Researcher: The target is the anaerobic cobalt-precorrin-6 synthase from Crocosphaera watsonii, and the site poses a chemical problem. Its loops crowd several acidic side chains together, with a few greasy residues and some basic ones close by. Water already solvates those acids well, so a binder has to repay what they lose when it covers them. Here are the two chains.

Target: MEGLSLLGTSGISQPLSSPDQLESYQQELREKAKQSDTLVFCIGENGLNLAKQMGIKEQNLIKTANWLGALLVTAAREEIEDILLLGYHGKLIKLAGGIFHTHHHLADGRIETLITHGAKMGLETAILQQLLDCKTTEEGLQLLMKIDAENNYNWTARIYNSLAETIDKRSRNYVKNYIDFDVNIGSILFGRDRQIIMVSEAGKLLQNKLIV

Starting binder, the first baseline: SDLLRKANRIDELIAKGTPDSLPQAIVVLEKVQRRLKQVREAGEESADSEEVRRRVPIIIKGIQALAARLAAQ

A model of the two together, with the target as the first chain:
């Protein structure tokens, strides 16, 4: 083994952020990948805290910062088989829209993605127009929750389930564009105060495996 | 078993023979060797772990042959 050489990480697209910070995150991931085939990607400050509160061991936790796309690919190159995405819904919605580089200077498609999934589920045009007036995805979530409560509907659950399943699928496809490896990916979307809004089907299975 | 599955994964990567599959095979081999060490230290040897342990020298030769072929291209 010692006589073999490994090639560097050339070929990974660099975002607009500092490459030295990315390498540090990748090195931490590589070290943790030596001990496990399953990682939890904590997206946003409160995601790490929620993962710890849920009882997920430190050795499985990866803080992603703005490097989610690059870290997904790094995990796949390290032969990580399972990834649980745990994040604030405002951050994770970007993945449902196909945006895997989350630097604040890049395009924001979050409310548009929420609206697209609302339309997919059959949400009325009048409500879609109200969502367009929301400044944040949190405002959009609160609007949907209010409508559900006033009318005994379940739009929030239906839309967020569609979002969660799309996040998983697009994340798998994103990895597949860089490396021919089928990573099992699930997601948990939380809201303000770390309330879980939705867990994807793969997310439920991974949660059960990670939390005794 | 997890060890057999990983050993088979290495064989698949060697057969695929692409420039990307070489570092992947090395990563999986390192995982296999670490698990074999853990199994031995815990006294948990099984038929699967003994079979995989026997395959490691063959796998190493396969990886070395792949590396040589890629370097010659």
């Amino acid at each position: 083994m010692e006589g073999l050489s490994l090639l560097g990480t050339s070929g990974i697209s660099q975002p607009l952020s500092s490459p030295d910070q990315l390498e540090s995150y990748q090195q931490e991931l590589r070290e943790k990948a030596k001990q496990s085939d399953t990682l939890v990607f904590c997206i946003g400050e409160n995601g790490l805290n929620l993962a710890k509160q849920m009882g997920i061991k430190e050795q499985n936790l990866i803080k992603t910062a703005n490097w989610l796309g690059a870290l997904l690919v790094t995990a796949a190159r390290e032969e990580i088989e399972d990834i649980l995405l745990l994040g604030y819904h405002g951050k994770l919605i970007k993945l449902a829209g196909g945006i895997f580089h989350t630097h604040h200077h890049l395009a924001d498609g979050r409310i548009e993605t929420l609206i697209t999934h609302g339309a997919k589920m059959g949400l009325e045009t009048a409500i879609l127009q109200q969502l367009l007036d929301c400044k944040t995805t949190e405002e959009g979530l609160q609007l949907l929750m209010k409508i559900d409560a006033e009318n005994n509907y379940n739009w929030t659950a239906r839309i967020y389930n569609s979002l969660a399943e799309t996040i998983d699928k697009r994340s798998r496809n994103y990895v597949k564009n860089y490396i021919d490896f089928d990573v099992n990916i699930g997601s948990i979307l939380f809201g303000r105060d770390r309330q879980i809004i939705m867990v994807s089907e793969a997310g439920k299975l991974l949660q059960n495996k990670l939390i005794v | 078993s997890d060890l057999l599955r990983k050993a088979n994964r290495i064989d698949e990567l060697i057969a695929k023979g692409t420039p990307d599959s070489l570092p992947q095979a090395i990563v999986v081999l390192e995982k296999v060797q670490r698990r074999l060490k853990q199994v031995r230290e815990a006294g948990e040897e099984s038929a699967d772990s003994e079979e995989v342990r026997r395959r490691v020298p063959i796998i190493i030769k396969g990886i070395q042959a792949l590396a040589a072929r890629l370097a010659a291209q």

What holds this binder in place?

Modeller: Mostly positive charge, from two helices. On binder helix 1, R5 pairs with target E81, K6 with D37 and E81, R9 with E79 while also lying against F181, and K16 with D180. On helix 2, K31 pairs with D37 and hydrogen-bonds to the backbone of E78 and E79. Q24 hydrogen-bonds to E79 and touches I179, V27 and V28 lie near E79, and R34 reaches K34's backbone. One awkward spot is binder D2, an acid near D37 and E81. All of this is modelled, structures and outcomes alike; no experiment has tested any of it.

Researcher: Take helix 3 first. If V56->A and I63->T were made together, would you call the result a stronger or weaker binder?

Modeller: Stronger, by prediction, and plainly so. Both substitutions carry forward into the baseline. Neither residue has a steady target contact before or after. The one shift at the interface is that binder D2 no longer sits close to E81, which may ease a like-charge clash. That is a thin explanation, and the pair can't be separated.

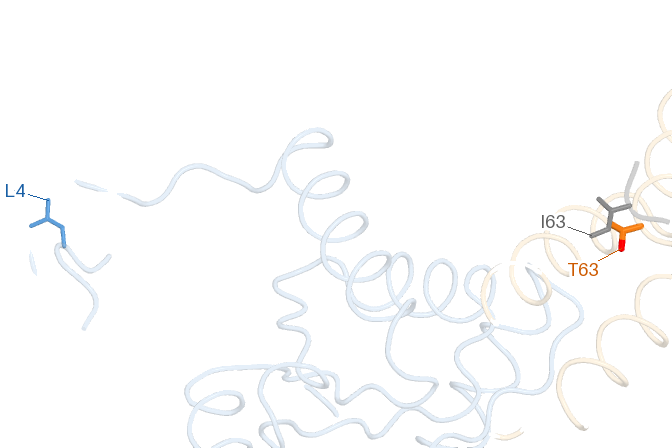
Close-up of I63->T in the binder, old side chain gray, new one orange, with target residue L4 in blue. Throughout, dashed lines are the polar contacts of just the one model drawn; the discussion ignores those that don't recur across predictions.

Researcher: Now the N-terminus and helix 1: S1->K, K6->R and R9->K. Does this mutant gain or lose affinity compared with the baseline?

Modeller: It is predicted to lose a great deal, so the baseline stays. K6 was pairing with D37 and E81, and R9 with E79 while covering F181. In the mutant, the model no longer settles on a reliable placement at the site. Every charge is kept, so charge alone can't be the reason. Perhaps lysine, slimmer than arginine, covers F181 less well at position 9, but the three changes came together.

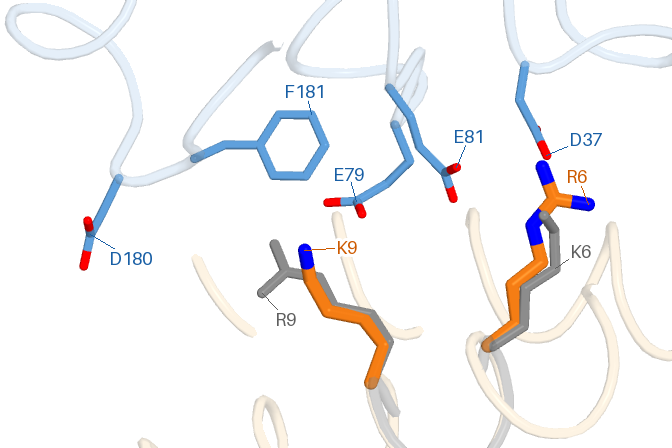
Close-up of K6->R and R9->K laid onto the baseline's pose, with target residues D37, E79, E81, D180 and F181.

Researcher: Does S46->T in the loop before helix 3, with P57->K on that helix, weaken or strengthen the binder's grip?

Modeller: It weakens it, in the model's estimate, and neither substitution is kept. Neither position touches the target before or after, so the contacts don't explain the loss. An effect on the binder's own fold is possible, but nothing here shows it.

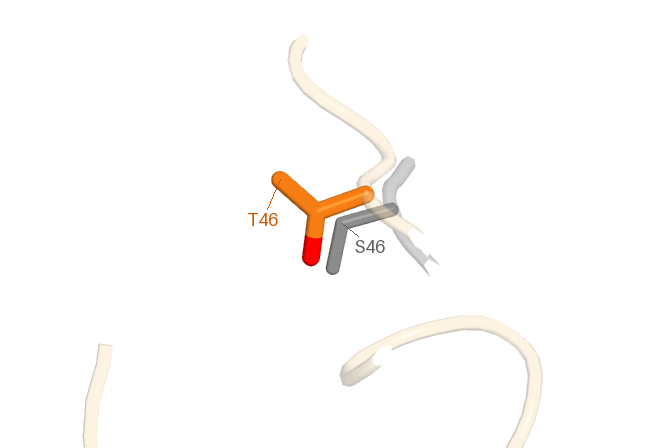
Close-up of S46->T in the binder, with no target residue close enough to be drawn.

Researcher: Next, two lysines become arginines: K16->R on helix 1 and K31->R on helix 2. Stronger or weaker?

Modeller: Much weaker, according to the prediction; the baseline is unchanged. K16 loses its pairing with D180. R31 still hydrogen-bonds to the backbone of E78 and E79 and adds A33's, but it now only lies against D37 and S36 where lysine made a salt bridge. Nearby, Q24 loses I179 and V27 loses E78 and E79. The bulkier arginine may fit this crowded spot poorly, though this mutant doesn't say which substitution matters more.

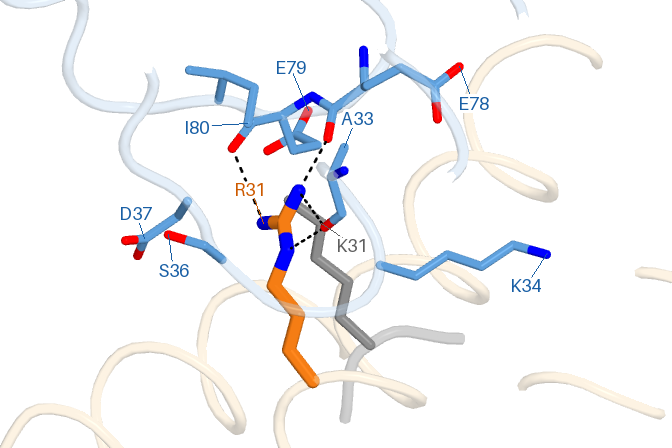
Close-up of K31->R in the binder, with target residues A33, K34, S36, D37, E78, E79 and I80.

Researcher: Staying on helix 2, consider S21->G with Q24->R. Is affinity gained or lost?

Modeller: Gained, plainly, as predicted, and both substitutions join the baseline. Q24 offered E79 a neutral hydrogen bond and touched I179. R24 forms a salt bridge with E79, hydrogen-bonds to D180's backbone, and lies against R77 and I179. K6 gives up E81 and V27 gives up E79 in exchange. A positive, longer side chain probably suits this acidic edge better than a neutral amide. Residue 21 has no steady contact either way, so its share is unknown.

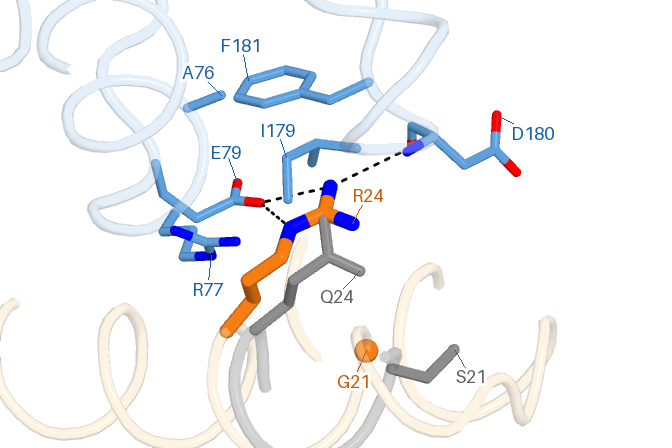
Close-up of S21->G and Q24->R in the binder, with target residues A76, R77, E79, I179, D180 and F181.

Researcher: What about R24->Q, K31->Q and R34->K, all on helix 2? Do they strengthen or weaken the grip?

Modeller: They weaken it severely in the predictions, and the baseline holds. R24 and K31 lose their charge, and with it the salt bridges to E79 and D37; R34, which was lying against K34, becomes a shorter lysine. The model can't place this mutant reliably. Q24 was present in earlier baselines that did have a clear pose, so that reversal alone is unlikely to account for the collapse. Losing K31's charge is a reasonable suspect, not a proven one.

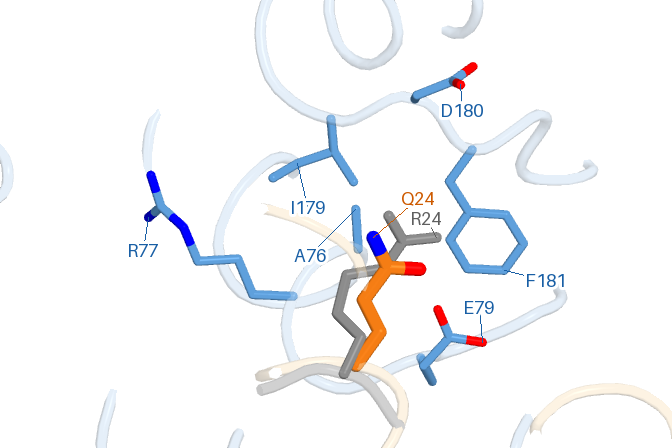
Close-up of R24->Q laid onto the baseline's pose, with target residues A76, R77, E79, I179, D180 and F181.

Researcher: Back to helix 3: R54->A, with T63 returned to I. Would that be a stronger or weaker binder?

Modeller: Neither; the predicted binding is comparable to before, and the baseline keeps R54 and T63. Neither position has a steady target contact in either version. Removing a positive charge at 54 seems to cost little, presumably because it is too far from the acids to help.

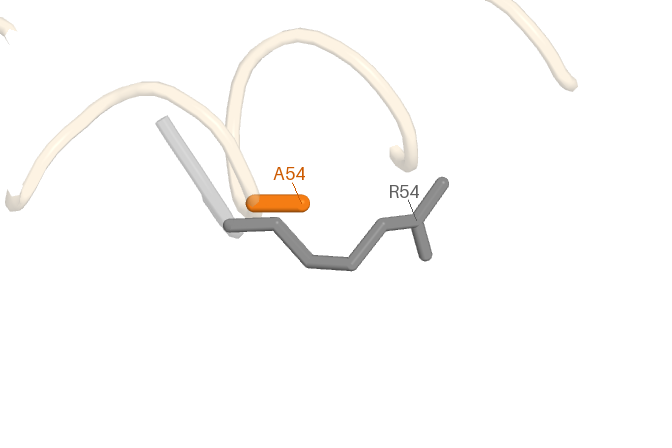
Close-up of R54->A in the binder, with no target residue close enough to be drawn.

Researcher: And A47->E with G62->Q, also on helix 3? Is affinity gained or lost?

Modeller: Neither; the model expects affinity to be conserved, and the substitutions are not carried forward. An acid at 47 might sound risky against an acidic site, but it makes no steady contact there, and nor does Q62. Distance probably mutes the charge.

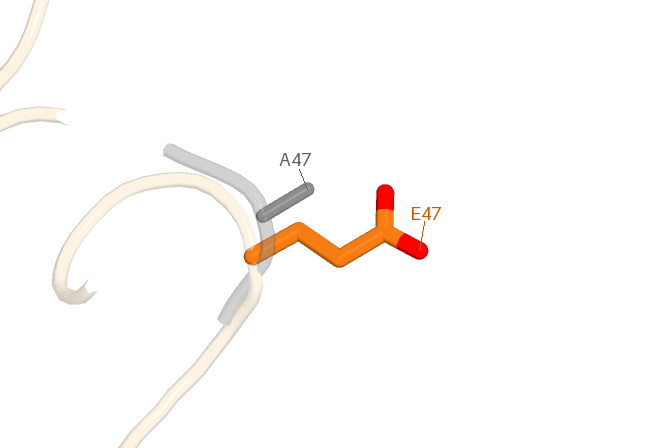
Close-up of A47->E in the binder, with no target residue close enough to be drawn.

Researcher: On helix 1, does K6->Q with R9->E weaken or strengthen the grip?

Modeller: It weakens it drastically, by prediction, so the baseline stands. K6 was pairing with D37, and R9 with E79 while covering F181. Q6 has no charge to offer D37, and E9 would bring a negative charge towards E79. Repulsion there is the likely reason, and no dependable pose remains. The two effects aren't separated.

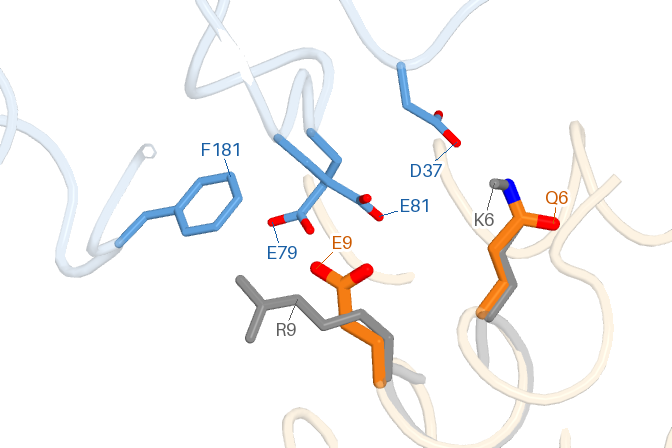
Close-up of K6->Q and R9->E laid onto the baseline's pose, with target residues D37, E79, E81 and F181.

Researcher: Consider three helix 1 substitutions: R5->M, L13->Y and K16->Y. Stronger or weaker?

Modeller: Far weaker, the model predicts, and none is kept. M5 drops the salt bridges to D37 and E81, and Y16 drops the one to D180. Y13 does gain a hydrogen bond to E79, where L13 made only marginal contact, and K6 and R9 both pick up E81. The likeliest reading is that these gains don't repay two lost positive charges.

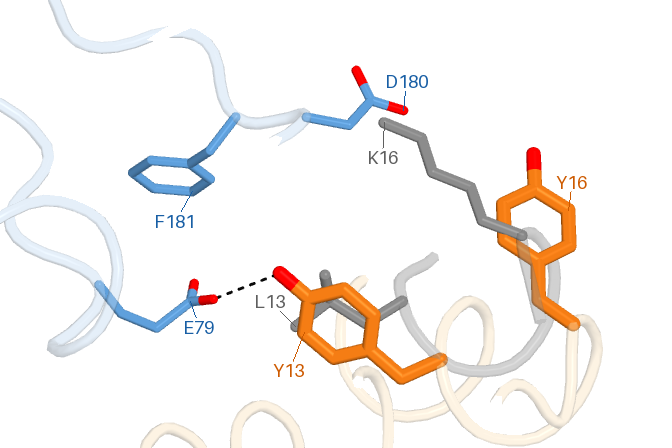
Close-up of L13->Y and K16->Y in the binder, with target residues E79, D180 and F181.

Researcher: A smaller change at that position, L13->V, comes with R34->H on helix 2. Does affinity go up or down?

Modeller: Down, and by a large predicted margin; the baseline is retained. V13 loses the slight touch on E79. H34 only grazes K34 and Q35, where R34 lay against K34. R24 also lets go of I179, while V27 regains E79. Shorter side chains at both positions may leave the edge less well covered, but the drop looks bigger than these contacts explain.

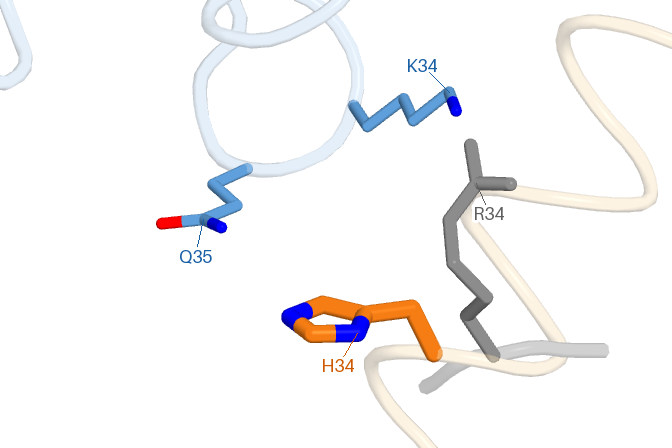
Close-up of R34->H in the binder, with target residues K34 and Q35.

Researcher: There is greasy surface at F181 and I179. Do aromatics there, R9->F and R24->W, strengthen or weaken the grip?

Modeller: They weaken it heavily in the prediction, so both arginines remain. R9 and R24 each pair with E79 while also lying against a greasy neighbour, F181 for R9 and I179 for R24. F and W could offer the greasy half only, leaving E79 without either partner. That probably explains why the model loses its confident placement.

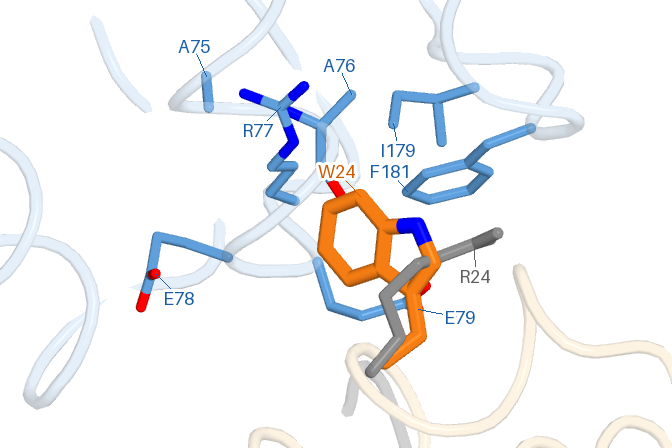
Close-up of R24->W laid onto the baseline's pose, with target residues A75, A76, R77, E78, E79, I179 and F181.

Researcher: Try K16->R again, this time with L4->F, both on helix 1. Would the result be stronger or weaker?

Modeller: Neither; it is predicted to be comparable, and the baseline keeps K16 and L4. R16 holds the salt bridge to D180 and adds a hydrogen bond to its backbone, while residue 4 has no steady contact either way. Either basic side chain seems to satisfy D180. This also shifts suspicion for the earlier double-arginine loss towards K31->R, though the baseline has changed since.

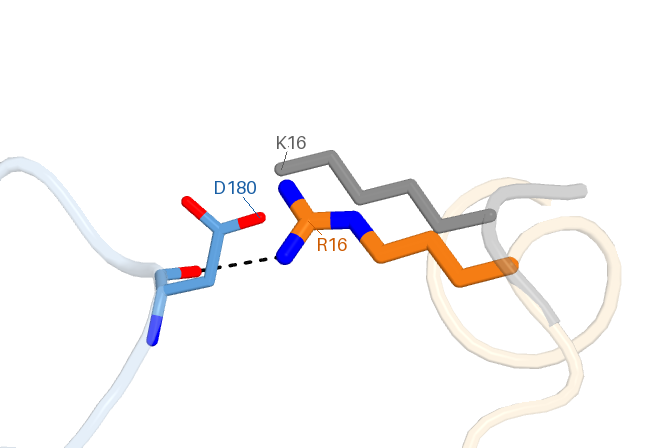
Close-up of K16->R in the binder, with target residue D180.

Researcher: Now N8->D on helix 1, P23->S on helix 2, and T63 back to I. Is affinity gained or lost?

Modeller: Gained, plainly, by prediction, and all three enter the baseline. None of these residues has a steady target contact before or after; the only change at the interface is that L13 now packs against E79. T63->I looked neutral alongside R54->A, so the benefit more likely comes from D8, S23 or both. The contacts don't say why.

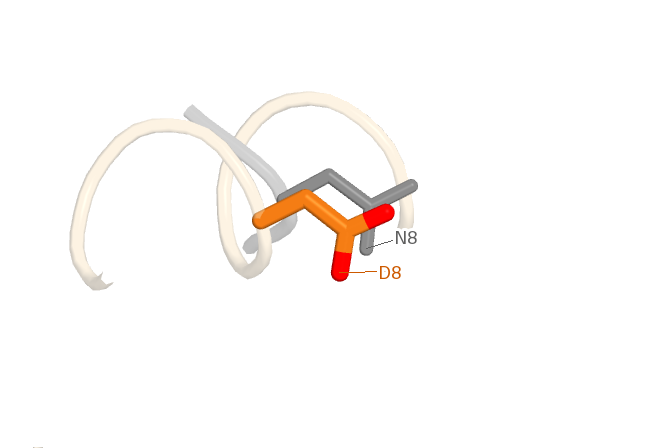
Close-up of N8->D in the binder, with no target residue close enough to be drawn.

Researcher: Last question on single sites: R9->I, R24->D and K31->H. Do they strengthen or weaken the grip?

Modeller: They weaken it profoundly, as modelled, and the baseline stays as it is. R9 and R24 both paired with E79, and K31 with D37. I9 has no charge, D24 would set an acid beside E79, and H31 is at best weakly positive. Losing that much positive charge is the probable cause, and the pose is no longer trustworthy.

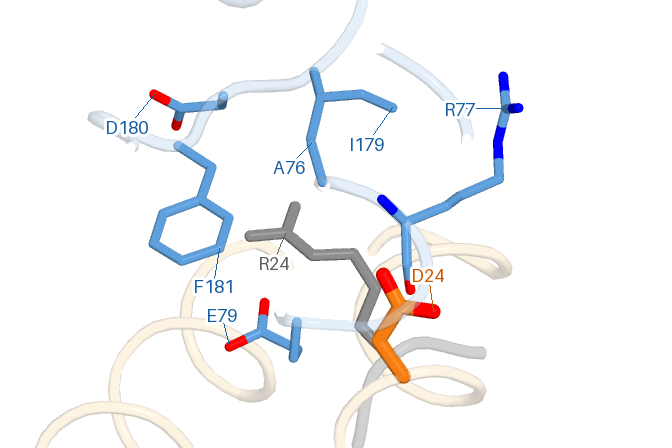
Close-up of R24->D laid onto the baseline's pose, with target residues A76, R77, E79, I179, D180 and F181.

Researcher: So where does the binder end up?

Modeller: With N8->D, S21->G, P23->S, Q24->R and V56->A relative to the start, and I again at 63. It is predicted to bind far more strongly than the starting design.

Final binder: SDLLRKADRIDELIAKGTPDGLSRAIVVLEKVQRRLKQVREAGEESADSEEVRRRAPIIIKGIQALAARLAAQ

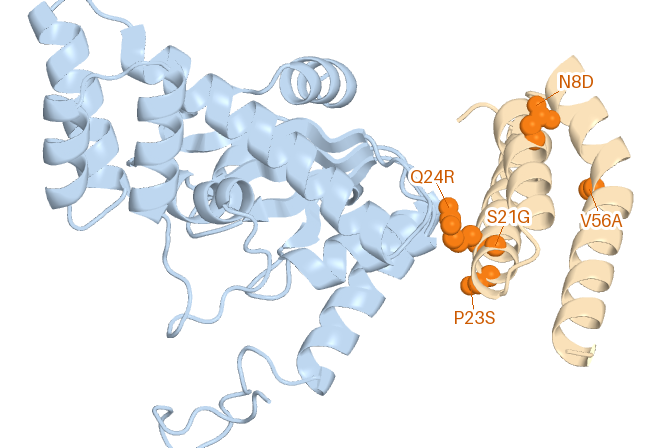
The whole final complex, target pale blue and binder pale orange, with side chains that differ from the start as orange spheres.

Researcher: What does this target want from a binder?

Modeller: The predictions favor a row of basic side chains facing the acidic loops: R5 for E81, K6 for D37, R9 and R24 for E79, K16 for D180, and K31 for D37 plus the backbone of E78 and E79. At 9 and 24, arginine appears to do double duty, pairing with E79 while lying against F181 and I179. Position 16 seems to accept K or R. At 31, lysine is the safer choice, since R, Q and H all appeared in much weaker mutants, always with other changes. The same caution covers R9, K6, R34 and L13: every mutant altering them fell sharply, but never through that change alone.

Avoid acids facing E79, and avoid trading the basic residues for neutral or purely greasy ones. V27 and V28 add modest packing and were never varied. Away from the interface, several changes look neutral and some help, yet S46->T with P57->K hurt, so distance from the target is no guarantee of safety.